The target was human T cell receptor alpha variable 29/delta variable 5, part of the antigen-recognizing region of a T cell receptor. The site spanned several strands and neighbouring loops, mixing aromatic and aliphatic side chains with polar groups.

Target sequence: QQKNDDQQVKQNSPSLSVQEGRISILNCDYTNSMFDYFLWYKKYPAEGPTFLISISSIKDKNEDGRFTVFLNKSAKHLSLHIVPSQPGDSAVYFCAAS

The binder was an antibody Fv with a heavy chain (HC) and a light chain (LC), starting as: VH: QVQLVQSGAEVKKPGASVKVSCKAFGYDFIFSEIHWVRQAPGQGLEWVGWIIPISGDTNYAQKFQGRVTMTRDTSISTAYMELSRLRSDDTAVYYCARKLLNSIGTDIWGQGTMVTVSS VL: DIQMTQSPSSVSASVGDRVTIACRASESISKKLNWYQQRPGKAPQLLIYAASKLHSGVPSRFSGSGSGTDFTLTINSLQPEDFATYYCQQHKGLPSTFGGGTKLEIK

The two are predicted to dock like this:
Amino acid sequence: QQKNDDQQVKQNSPSLSVQEGRISILNCDYTNSMFDYFLWYKKYPAEGPTFLISISSIKDKNEDGRFTVFLNKSAKHLSLHIVPSQPGDSAVYFCAAS
Amino acid sequence: QVQLVQSGAEVKKPGASVKVSCKAFGYDFIFSEIHWVRQAPGQGLEWVGWIIPISGDTNYAQKFQGRVTMTRDTSISTAYMELSRLRSDDTAVYYCARKLLNSIGTDIWGQGTMVTVSS
Amino acid sequence: DIQMTQSPSSVSASVGDRVTIACRASESISKKLNWYQQRPGKAPQLLIYAASKLHSGVPSRFSGSGSGTDFTLTINSLQPEDFATYYCQQHKGLPSTFGGGTKLEIK
């Protein structure tokens, strides 16, 4: 982290282990209402990050294939839904705000 | 040391295109936004657009839509801005500037690239 | 587009003076406003983000205030290195836009 206020974005469970056919949900909270752009990416060990999906602050939902991101600005909450989950979805997931 | 290093000055004729590069050092390029801002001689700052290196998403100011293309090559930590159908009023210093993900504000600027458009 | 009106366009001041620069948005931008310093021949440098928060390494003689449409940058006890041009920038709307600048000159 670059700064002491690097707690501006917090995830509760960044690692995901999946069972096939289920819905997987990942959650992320942010603290600064100034953020306008949000995204999810994932990492496997020893690999570079893979971009998944993003959302502008003017929307509350964006869907791309199996991935849906939801943004609740009043709660400063961002979630990623993976529907349906697949074995390859087991990874470490990250959210970011900008 | 964190820095953005831009390509050298360009002299172009009206109707040509220019492509300016912006190479990032000392930080993880993909976890940022790259903004492009220009400044005509003796004038103020004008926002051109941004690109998000991890996703490739772009957003351009409307006056440049259709003439500007922003790209990046993440393998060499470099962003590019290409401006086509150049006019004399495109003469300016073009800056790239980063804004880290999870932070606010463009905190590191490149040194600028002078693009001169003259007949 | 959100227009940013910056005043004054120039100001002459002496080392040790206090200077206030104003920036007004054509519509509410909440606190989505940055201030930059640009010395002659150099790229702009971030001074203040989120209207009032000092960027890392910026001296405490700089301060920002405001929300909505009216914003100020204040420089207390001017130093020789503070003579530069200052710009505000809104980032609430796209395109992001800058004020016309305020040139601060030594007197």
């Amino acid at each position: 982290q670059q700064k002491n206020d690097d707690q501006q974005v917090k995830q509760n469970s960044p690692s995901l282990s999946v069972q096939e056919g289920r819905i997987s949900i990942l959650n992320c909270d942010y603290t600064n209402s100034m953020f306008d752009y949000f995204l999810w990416y994932k990492k496997y060990p020893a690999e570079g990050p893979t971009f998944l999906i993003s959302i502008s602050s003017i929307k509350d939902k964006n869907e791309d294939g199996r991935f849906t991101v939801f943004l609740n600005k009043s709660a400063k909450h961002l979630s990623l839904h993976i529907v349906p989950s697949q074995p390859g979805d087991s990874a470490v997931y990250f959210c970011a705000a900008s | 040391q964190v820095q953005l290093v831009q390509s050298g000055a360009e002299v172009k004729k009206p109707g040509a295109s220019v492509k300016v590069s912006c190479k990032a050092f000392g930080y993880d390029f993909i976890f940022s936004e790259i903004h492009w801002v220009r400044q005509a001689p003796g004038q103020g700052l004008e926002w051109v657009g941004w690109i998000i290196p991890i996703s490739g998403d772009t957003n351009y100011a409307q006056k440049f839509q259709g003439r500007v293309t922003m790209t990046r090559d993440t393998s060499i930590s470099t962003a590019y801005m290409e401006l086509s159908r150049l006019r004399s009023d495109d003469t300016a210093v073009y800056y790239c500037a980063r804004k880290l993900l999870n932070s606010i504000g463009t905190d590191i600027w490149g040194q600028g690239t002078m693009v001169t458009v003259s007949s | 587009d959100i227009q940013m009106t910056q005043s004054p366009s120039s100001v002459s001041a002496s080392v040790g003076d206090r200077v206030t620069i104003a920036c007004r948005a054509s519509e509410s931008i909440s606190k989505k406003l940055n201030w930059y310093q640009q010395r002659p021949g150099k790229a702009p440098q971030l001074l203040i983000y989120a209207a009032s928060k000092l960027h890392s390494g910026v001296p405490s003689r700089f301060s920002g205030s405001g929300s909505g449409t009216d914003f100020t940058l204040t420089i207390n006890s001017l130093q020789p290195e503070d003579f530069a041009t200052y710009y505000c920038q809104q980032h609430k709307g796209l395109p992001s836009t800058f004020g016309g600048g305020t040139k601060l000159e030594i007197k």

Numbering runs sequentially along each chain, and residues without an HC or LC label belong to the target. Each step was compared with the parent, the best design up to that point. All structures and outcomes came from computation, with nothing measured in an assay.

## Step 1: HC 104

HC Ile104Val shortened a CDR-H3 side chain that rested on Met34 and Phe35. With this edit, predicted binding stayed put. Valine only grazed Asn32, suggesting that isoleucine's packing was dispensable or compensated elsewhere.

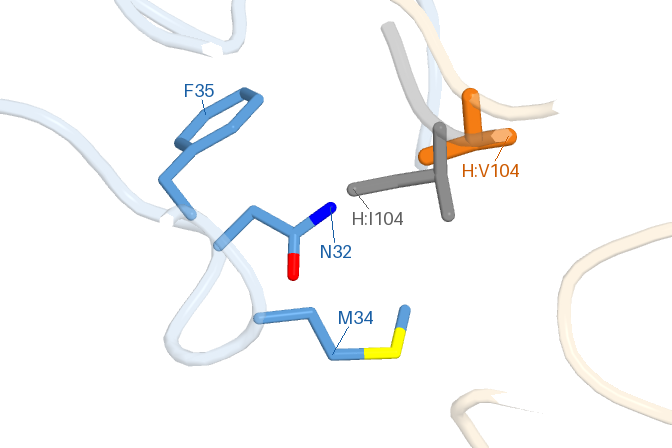
HC Ile104Val is shown with the old side chain gray, the new one orange, and target Asn32, Met34 and Phe35 blue. The close-ups each come from a single predicted structure, whose polar contacts are dashed; the description keeps to bonds found in a majority of the models.

## Step 2: HC 102, LC 31

HC Asn102Gln came with LC Lys31Tyr. The asparagine had touched Val9 and Ala96 and hydrogen-bonded to Ala97's backbone through both its side chain and backbone; the lysine had touched Met34. For this variant, predicted affinity fell. The pose shifted, both Ala97 bonds vanished, and tyrosine left Met34. Losing those bonds may have mattered, but neither edit was tested alone.

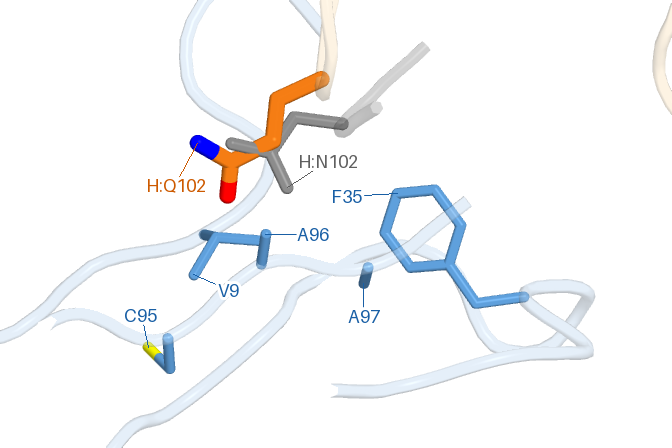
HC Asn102Gln is shown with Val9, Ala96 and Ala97.

## Step 3: HC 33, LC 92

HC Glu33Thr changed a CDR-H1 residue that packed against and hydrogen-bonded to Ser98, while LC Lys92His changed one without lasting contact. The pair made the binder stick more tightly in the model, and this design became the parent. Threonine kept the bond, histidine stayed clear of the target, and HC Asp57 gained packing on Tyr37. A compact, neutral partner may have suited Ser98, though the credit could not be divided.

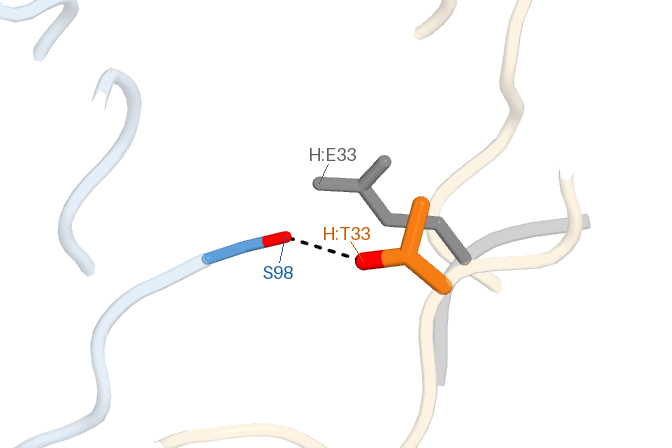
HC Glu33Thr appears beside Ser98.

## Step 4: HC 55 and 104, LC 30

HC Ser55Ala, HC Ile104Val and LC Ser30Gly came together. HC Ser55 had hydrogen-bonded to Tyr37 and touched Phe51, the isoleucine had met Asn32 and Met34, and LC Ser30 had lacked a stable partner. Computed binding held steady. Alanine kept Phe51 and valine kept Met34, so the remaining hydrophobic contacts perhaps sufficed.

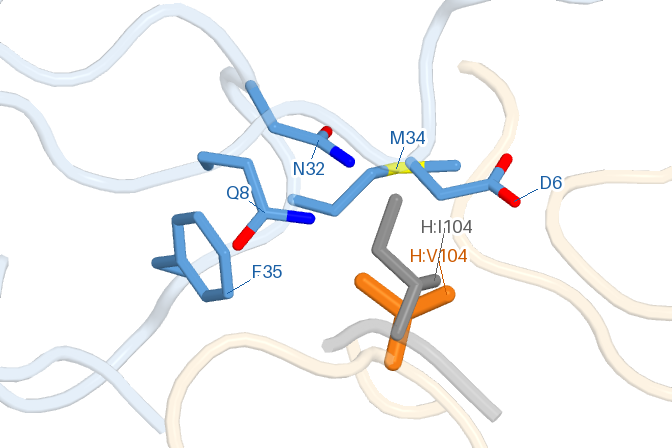
HC Ile104Val is drawn with Asn32, Met34 and Phe35.

## Step 5: HC 55

HC Ser55Ala alone removed the CDR-H2 hydroxyl that bonded to Tyr37. Predicted affinity stayed level with the parent's. Alanine still lay against Phe51. The hydrogen bond apparently added little, as often happens where water can substitute.

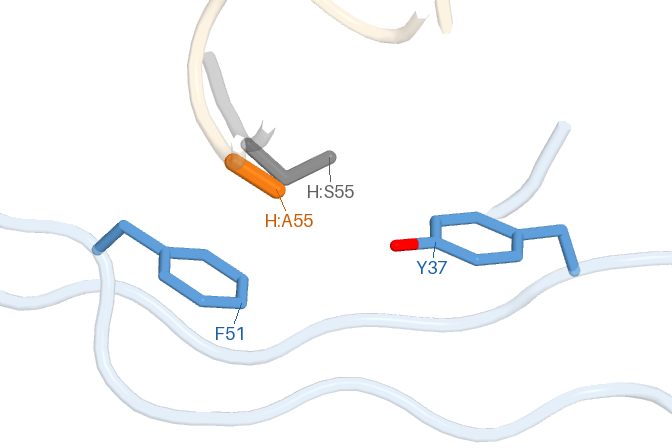
HC Ser55Ala appears with Tyr37 and Phe51.

## Step 6: HC 104

HC Ile104Val was tried alone on the current parent, where isoleucine touched Asn32 and Met34. Put simply, the binder was expected to stick just as before. The pose shifted and valine met Met34 and Phe35, suggesting that this target loop accommodated either branched side chain.

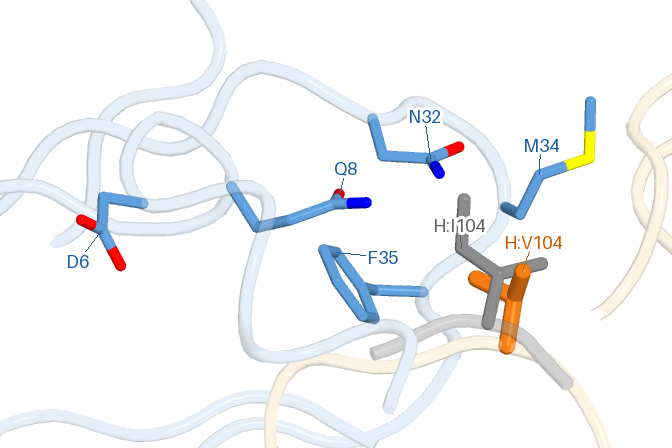
HC Ile104Val is shown near Asn32, Met34 and Phe35.

## Step 7: HC 55 and 105, LC 91

HC Ser55Ala joined HC Gly105Lys and LC His91Phe. The serine had contacted Tyr37 and Phe51, the glycine nothing consistently, and the histidine had brushed Met34 and Asp36. With these edits, predicted binding went up, and all three were carried forward. Phenylalanine settled against Met34, alanine kept Phe51, and lysine found no regular partner. Aromatic rings pair well with methionine, a plausible contribution that this step did not isolate.

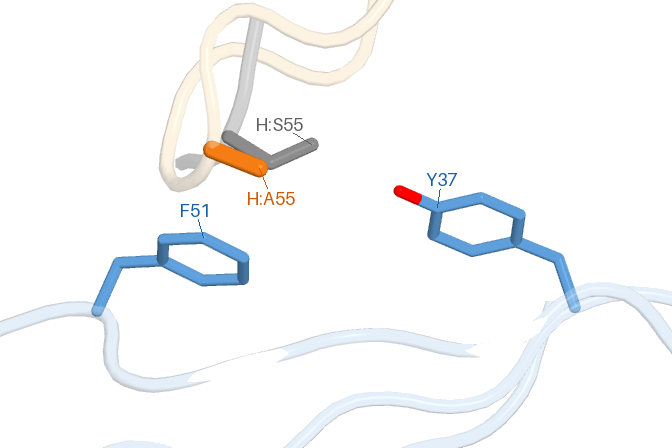
HC Ser55Ala is drawn beside Tyr37 and Phe51.

## Step 8: HC 53 and 104

HC Pro53Ile changed a residue without steady contact, and HC Ile104Val trimmed the one on Met34 and Phe35. Modelled affinity stayed level. HC Ile53 remained unengaged, while valine traded Met34 for packing and a backbone hydrogen bond with Gln7, possibly an even exchange.

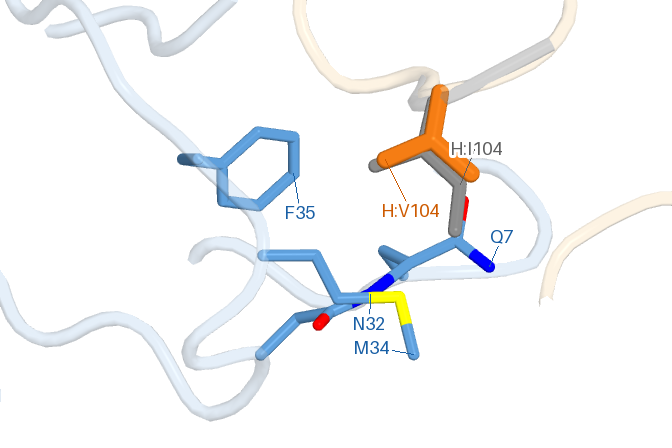
HC Ile104Val appears with Gln7, Met34 and Phe35.

## Step 9: LC 95

LC Pro95Lys replaced a CDR-L3 proline that had no persistent target contact. This single edit was predicted to tighten the binder's hold, giving a new parent. Lysine made no steady contact either, but the backbone of LC Gly93 now hydrogen-bonded to Asp36, and LC Leu94 lay against Tyr37 and Ser56. Proline restricts backbone geometry, so replacing it probably let these neighbours reach the target.

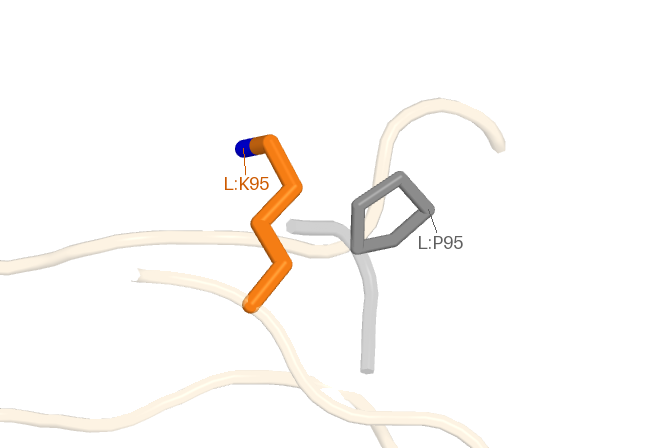
LC Pro95Lys is shown with no target residue near enough to draw.

## Step 10: LC 91

LC Phe91His restored histidine where phenylalanine leaned on Met34. After this reversal, computed binding stayed put. Histidine only skimmed Asp36, while HC Lys105 gained a salt bridge to Asp5. The phenylalanine contact therefore seemed unnecessary in this parent.

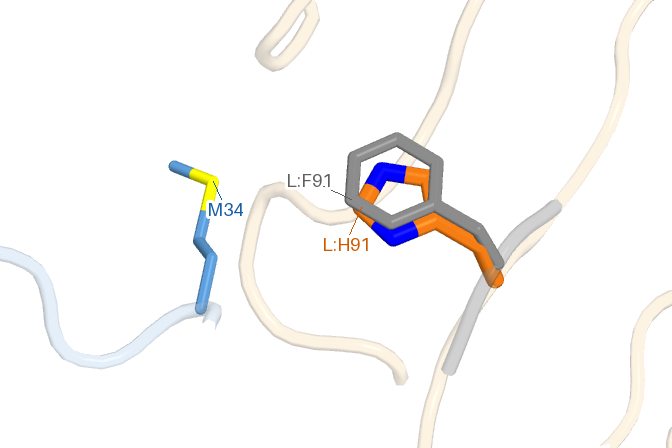
LC Phe91His appears beside Met34.

## Step 11: HC 104, LC 91

HC Ile104Val and LC Phe91His altered two residues on Met34, the first also touching Phe35. For this variant, predicted affinity was unchanged. Valine kept only Phe35, and histidine brushed Met34 and Asp36. New contacts, including a salt bridge from LC Lys53 to Asp5, may have compensated.

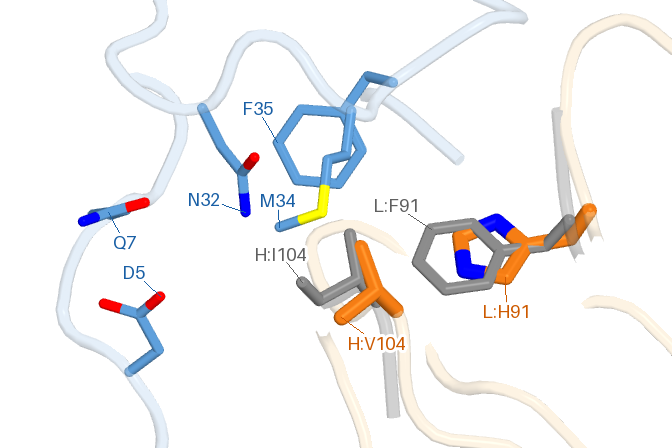
HC Ile104Val and LC Phe91His are drawn with Asn32, Met34 and Phe35.

## Step 12: HC 33 and 105

HC Thr33Glu and HC Lys105Gly restored two starting residues. Threonine had bonded to Ser98, and lysine had lacked a stable partner. The binder was modelled to stick as well as before. Glutamate also bonded to Ser98, and glycine grazed Gln2. Neither replaced residue appeared essential, although each had arrived in an improving step.

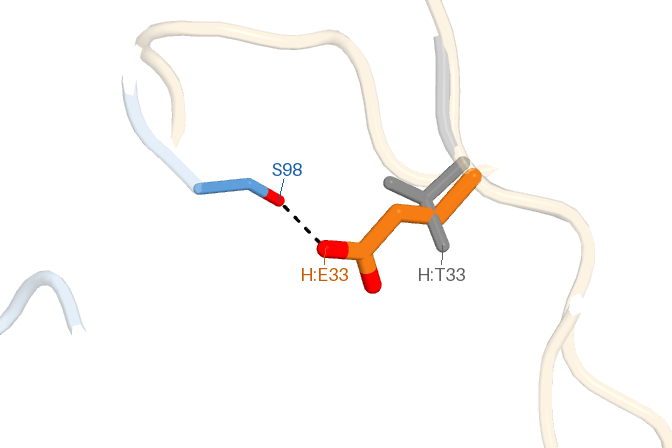
HC Thr33Glu is shown with Ser98.

## Step 13: HC 99, LC 50

HC Lys99Ser and LC Ala50Met replaced a lysine that skimmed Ser98 and an alanine seated on Met34. With both edits, predicted binding held steady. Serine had no lasting contact, and methionine only brushed Asn32 and Met34, so its extra length apparently bought no useful packing.

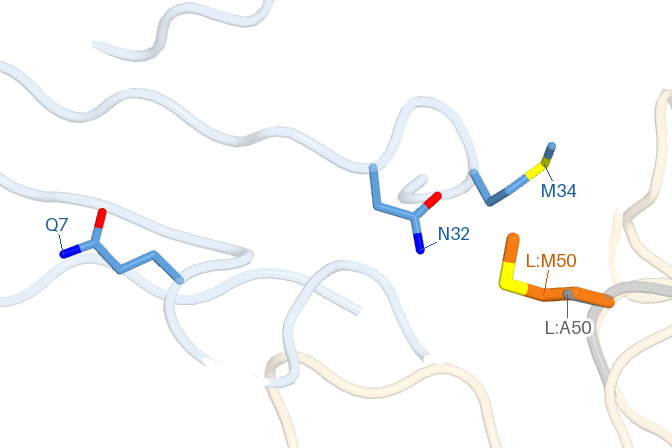
LC Ala50Met appears with Gln7, Asn32 and Met34.

## Step 14: HC 57 and 102

HC Asp57Trp accompanied HC Asn102Gln. Aspartate had hydrogen-bonded to Tyr37 and Ser54, while asparagine had touched Ala96 and bonded to Ala97. Computed affinity stayed level. Tryptophan covered Tyr37, Ser54 and Ser56, perhaps offsetting the lost polar bonds. Unlike in step 2, glutamine kept both Ala97 bonds and added one to Cys95's backbone, hinting that the bonding mattered more than which amide supplied it.

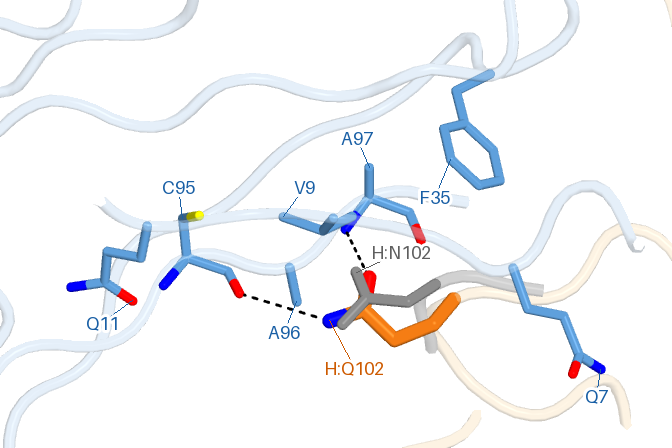
HC Asn102Gln is drawn with Gln7, Val9, Cys95, Ala96 and Ala97.

## Step 15: HC 31 and 54, LC 32

The edits were HC Phe31Leu, HC Ile54Leu and LC Lys32Arg. Both HC residues had touched Tyr41 and Pro49, isoleucine also Leu39; lysine had touched Met34 and formed a salt bridge with Asp36. The binder was expected to hold just as before. Both leucines kept Tyr41 and Pro49, and arginine kept the bridge while bonding to the backbone of Ser33 and Met34. Conserved chemistry likely explained the tolerance.

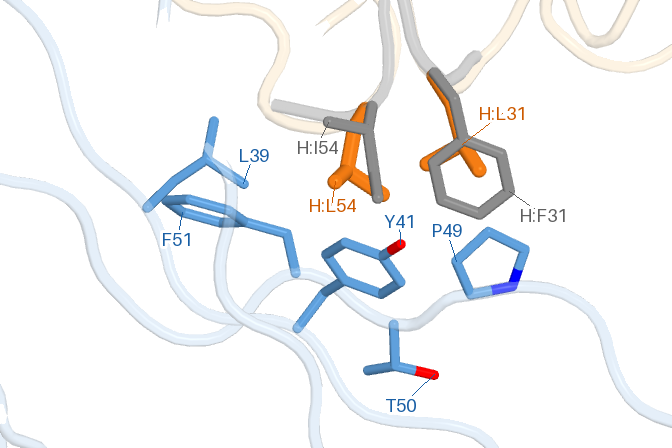
HC Ile54Leu and HC Phe31Leu appear with Leu39, Tyr41, Pro49 and Phe51.

## Step 16: HC 55, LC 93

HC Ala55Met and LC Gly93Arg enlarged an alanine on Phe51 and a glycine whose backbone bonded to Asp36. With this pair, predicted binding went down. Both contacts survived and methionine reached Tyr37, but HC Trp50 lost Tyr37, HC Ile54 lost Pro49, and HC Thr33 lost its Ser98 bond. Bulk at either position may have displaced other contacts.

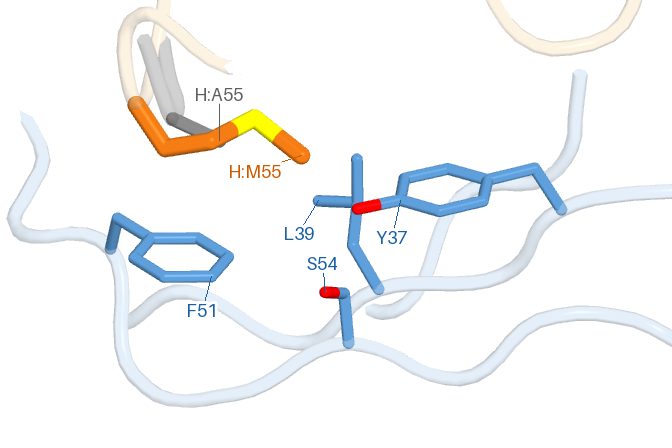
HC Ala55Met is shown with Tyr37, Leu39, Phe51 and Ser54.

## Step 17: HC 103

HC Ser103Asn replaced a serine that scarcely reached Phe35 and Ala97. Modelled affinity matched the parent's. Asparagine packed against and hydrogen-bonded to Asp6, a polar loop contact that perhaps only repaid the cost of displacing water.

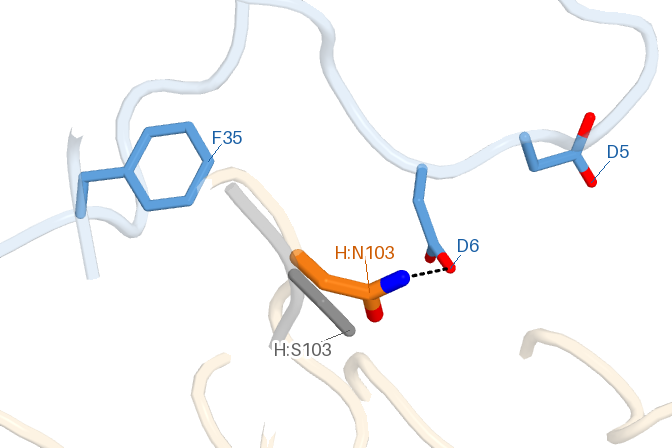
HC Ser103Asn appears with Asp5, Asp6 and Phe35.

## Step 18: HC 101 and 104, LC 53

HC Leu101Thr, HC Ile104Leu and LC Lys53Leu were combined. The original leucine had touched Ala96, the isoleucine Met34 and Phe35, and the lysine nothing consistently. The binder was predicted to stick equally well. The replacements reproduced that pattern, suggesting that these contacts did not demand an exact shape.

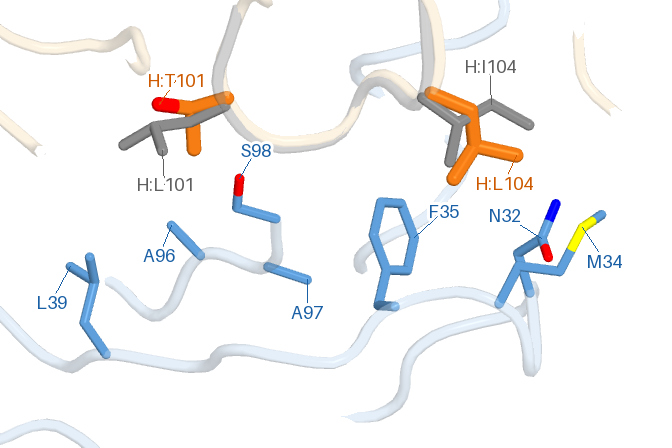
HC Ile104Leu and HC Leu101Thr are drawn with Met34, Phe35 and Ala96.

## Step 19: HC 102, LC 49 and 93

HC Asn102Lys came with LC Tyr49Thr and LC Gly93His. Asparagine had engaged Ala96 and Ala97, the framework tyrosine had rested on Asp6, and glycine had bonded to Asp36. With these edits, computed binding dropped. Lysine kept the backbone pairing with Ala97 but lacked the side-chain bond, and threonine barely reached Asp6. Histidine kept the Asp36 bond, while neighbouring LC Leu94 lost Tyr37. Any of these losses could have contributed.

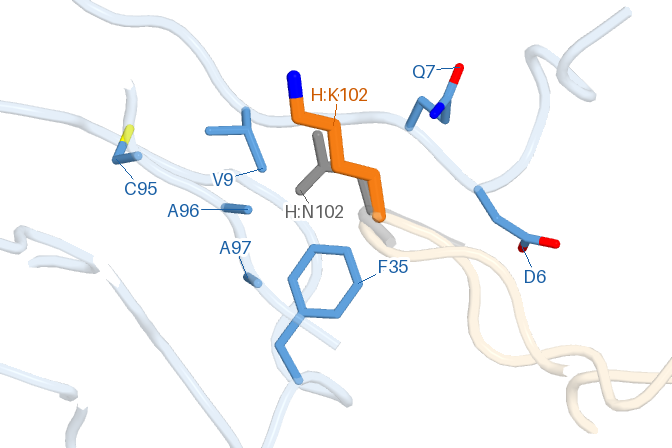
HC Asn102Lys is shown with Gln7, Val9, Ala96 and Ala97.

## What the predictions favored

The best design came from step 9 and was predicted to bind far better than the start. It carried HC Glu33Thr, HC Ser55Ala, HC Gly105Lys, LC His91Phe, LC Lys92His and LC Pro95Lys.

Final sequence: VH: QVQLVQSGAEVKKPGASVKVSCKAFGYDFIFSTIHWVRQAPGQGLEWVGWIIPIAGDTNYAQKFQGRVTMTRDTSISTAYMELSRLRSDDTAVYYCARKLLNSIKTDIWGQGTMVTVSS VL: DIQMTQSPSSVSASVGDRVTIACRASESISKKLNWYQQRPGKAPQLLIYAASKLHSGVPSRFSGSGSGTDFTLTINSLQPEDFATYYCQQFHGLKSTFGGGTKLEIK

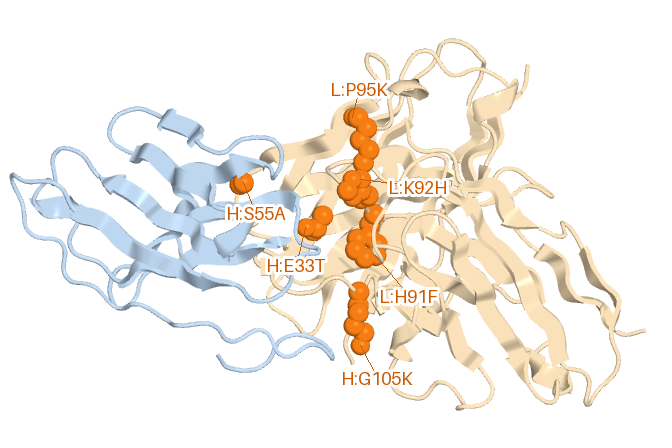
The final complex is shown with the target pale blue, the binder pale orange, and side chains differing from the start as orange spheres.

The predictions favored hydrophobic side chains at HC 30, 31 and 54 over Leu39, Tyr41 and Pro49, with HC Trp50 and HC Ile52 against Tyr37 and an aliphatic residue at HC 104 by Met34 and Phe35. The favored polar contacts were an amide at HC 102 bonded to Ala97's backbone, a hydrogen-bonding residue at HC 33 for Ser98, and a positive charge at LC 32 for Asp36. Lysine in place of proline at LC 95, the only edit to improve predicted binding alone, went with closer CDR-L3 contact at Asp36, Tyr37 and Ser56.

Conservative hydrophobic swaps and extra contacts near the target's N-terminus generally brought no predicted gain. On the less certain evidence of combined edits, the predictions favored keeping HC 55 and LC 93 small, and avoiding changes that cost HC 102 its side-chain bond to Ala97.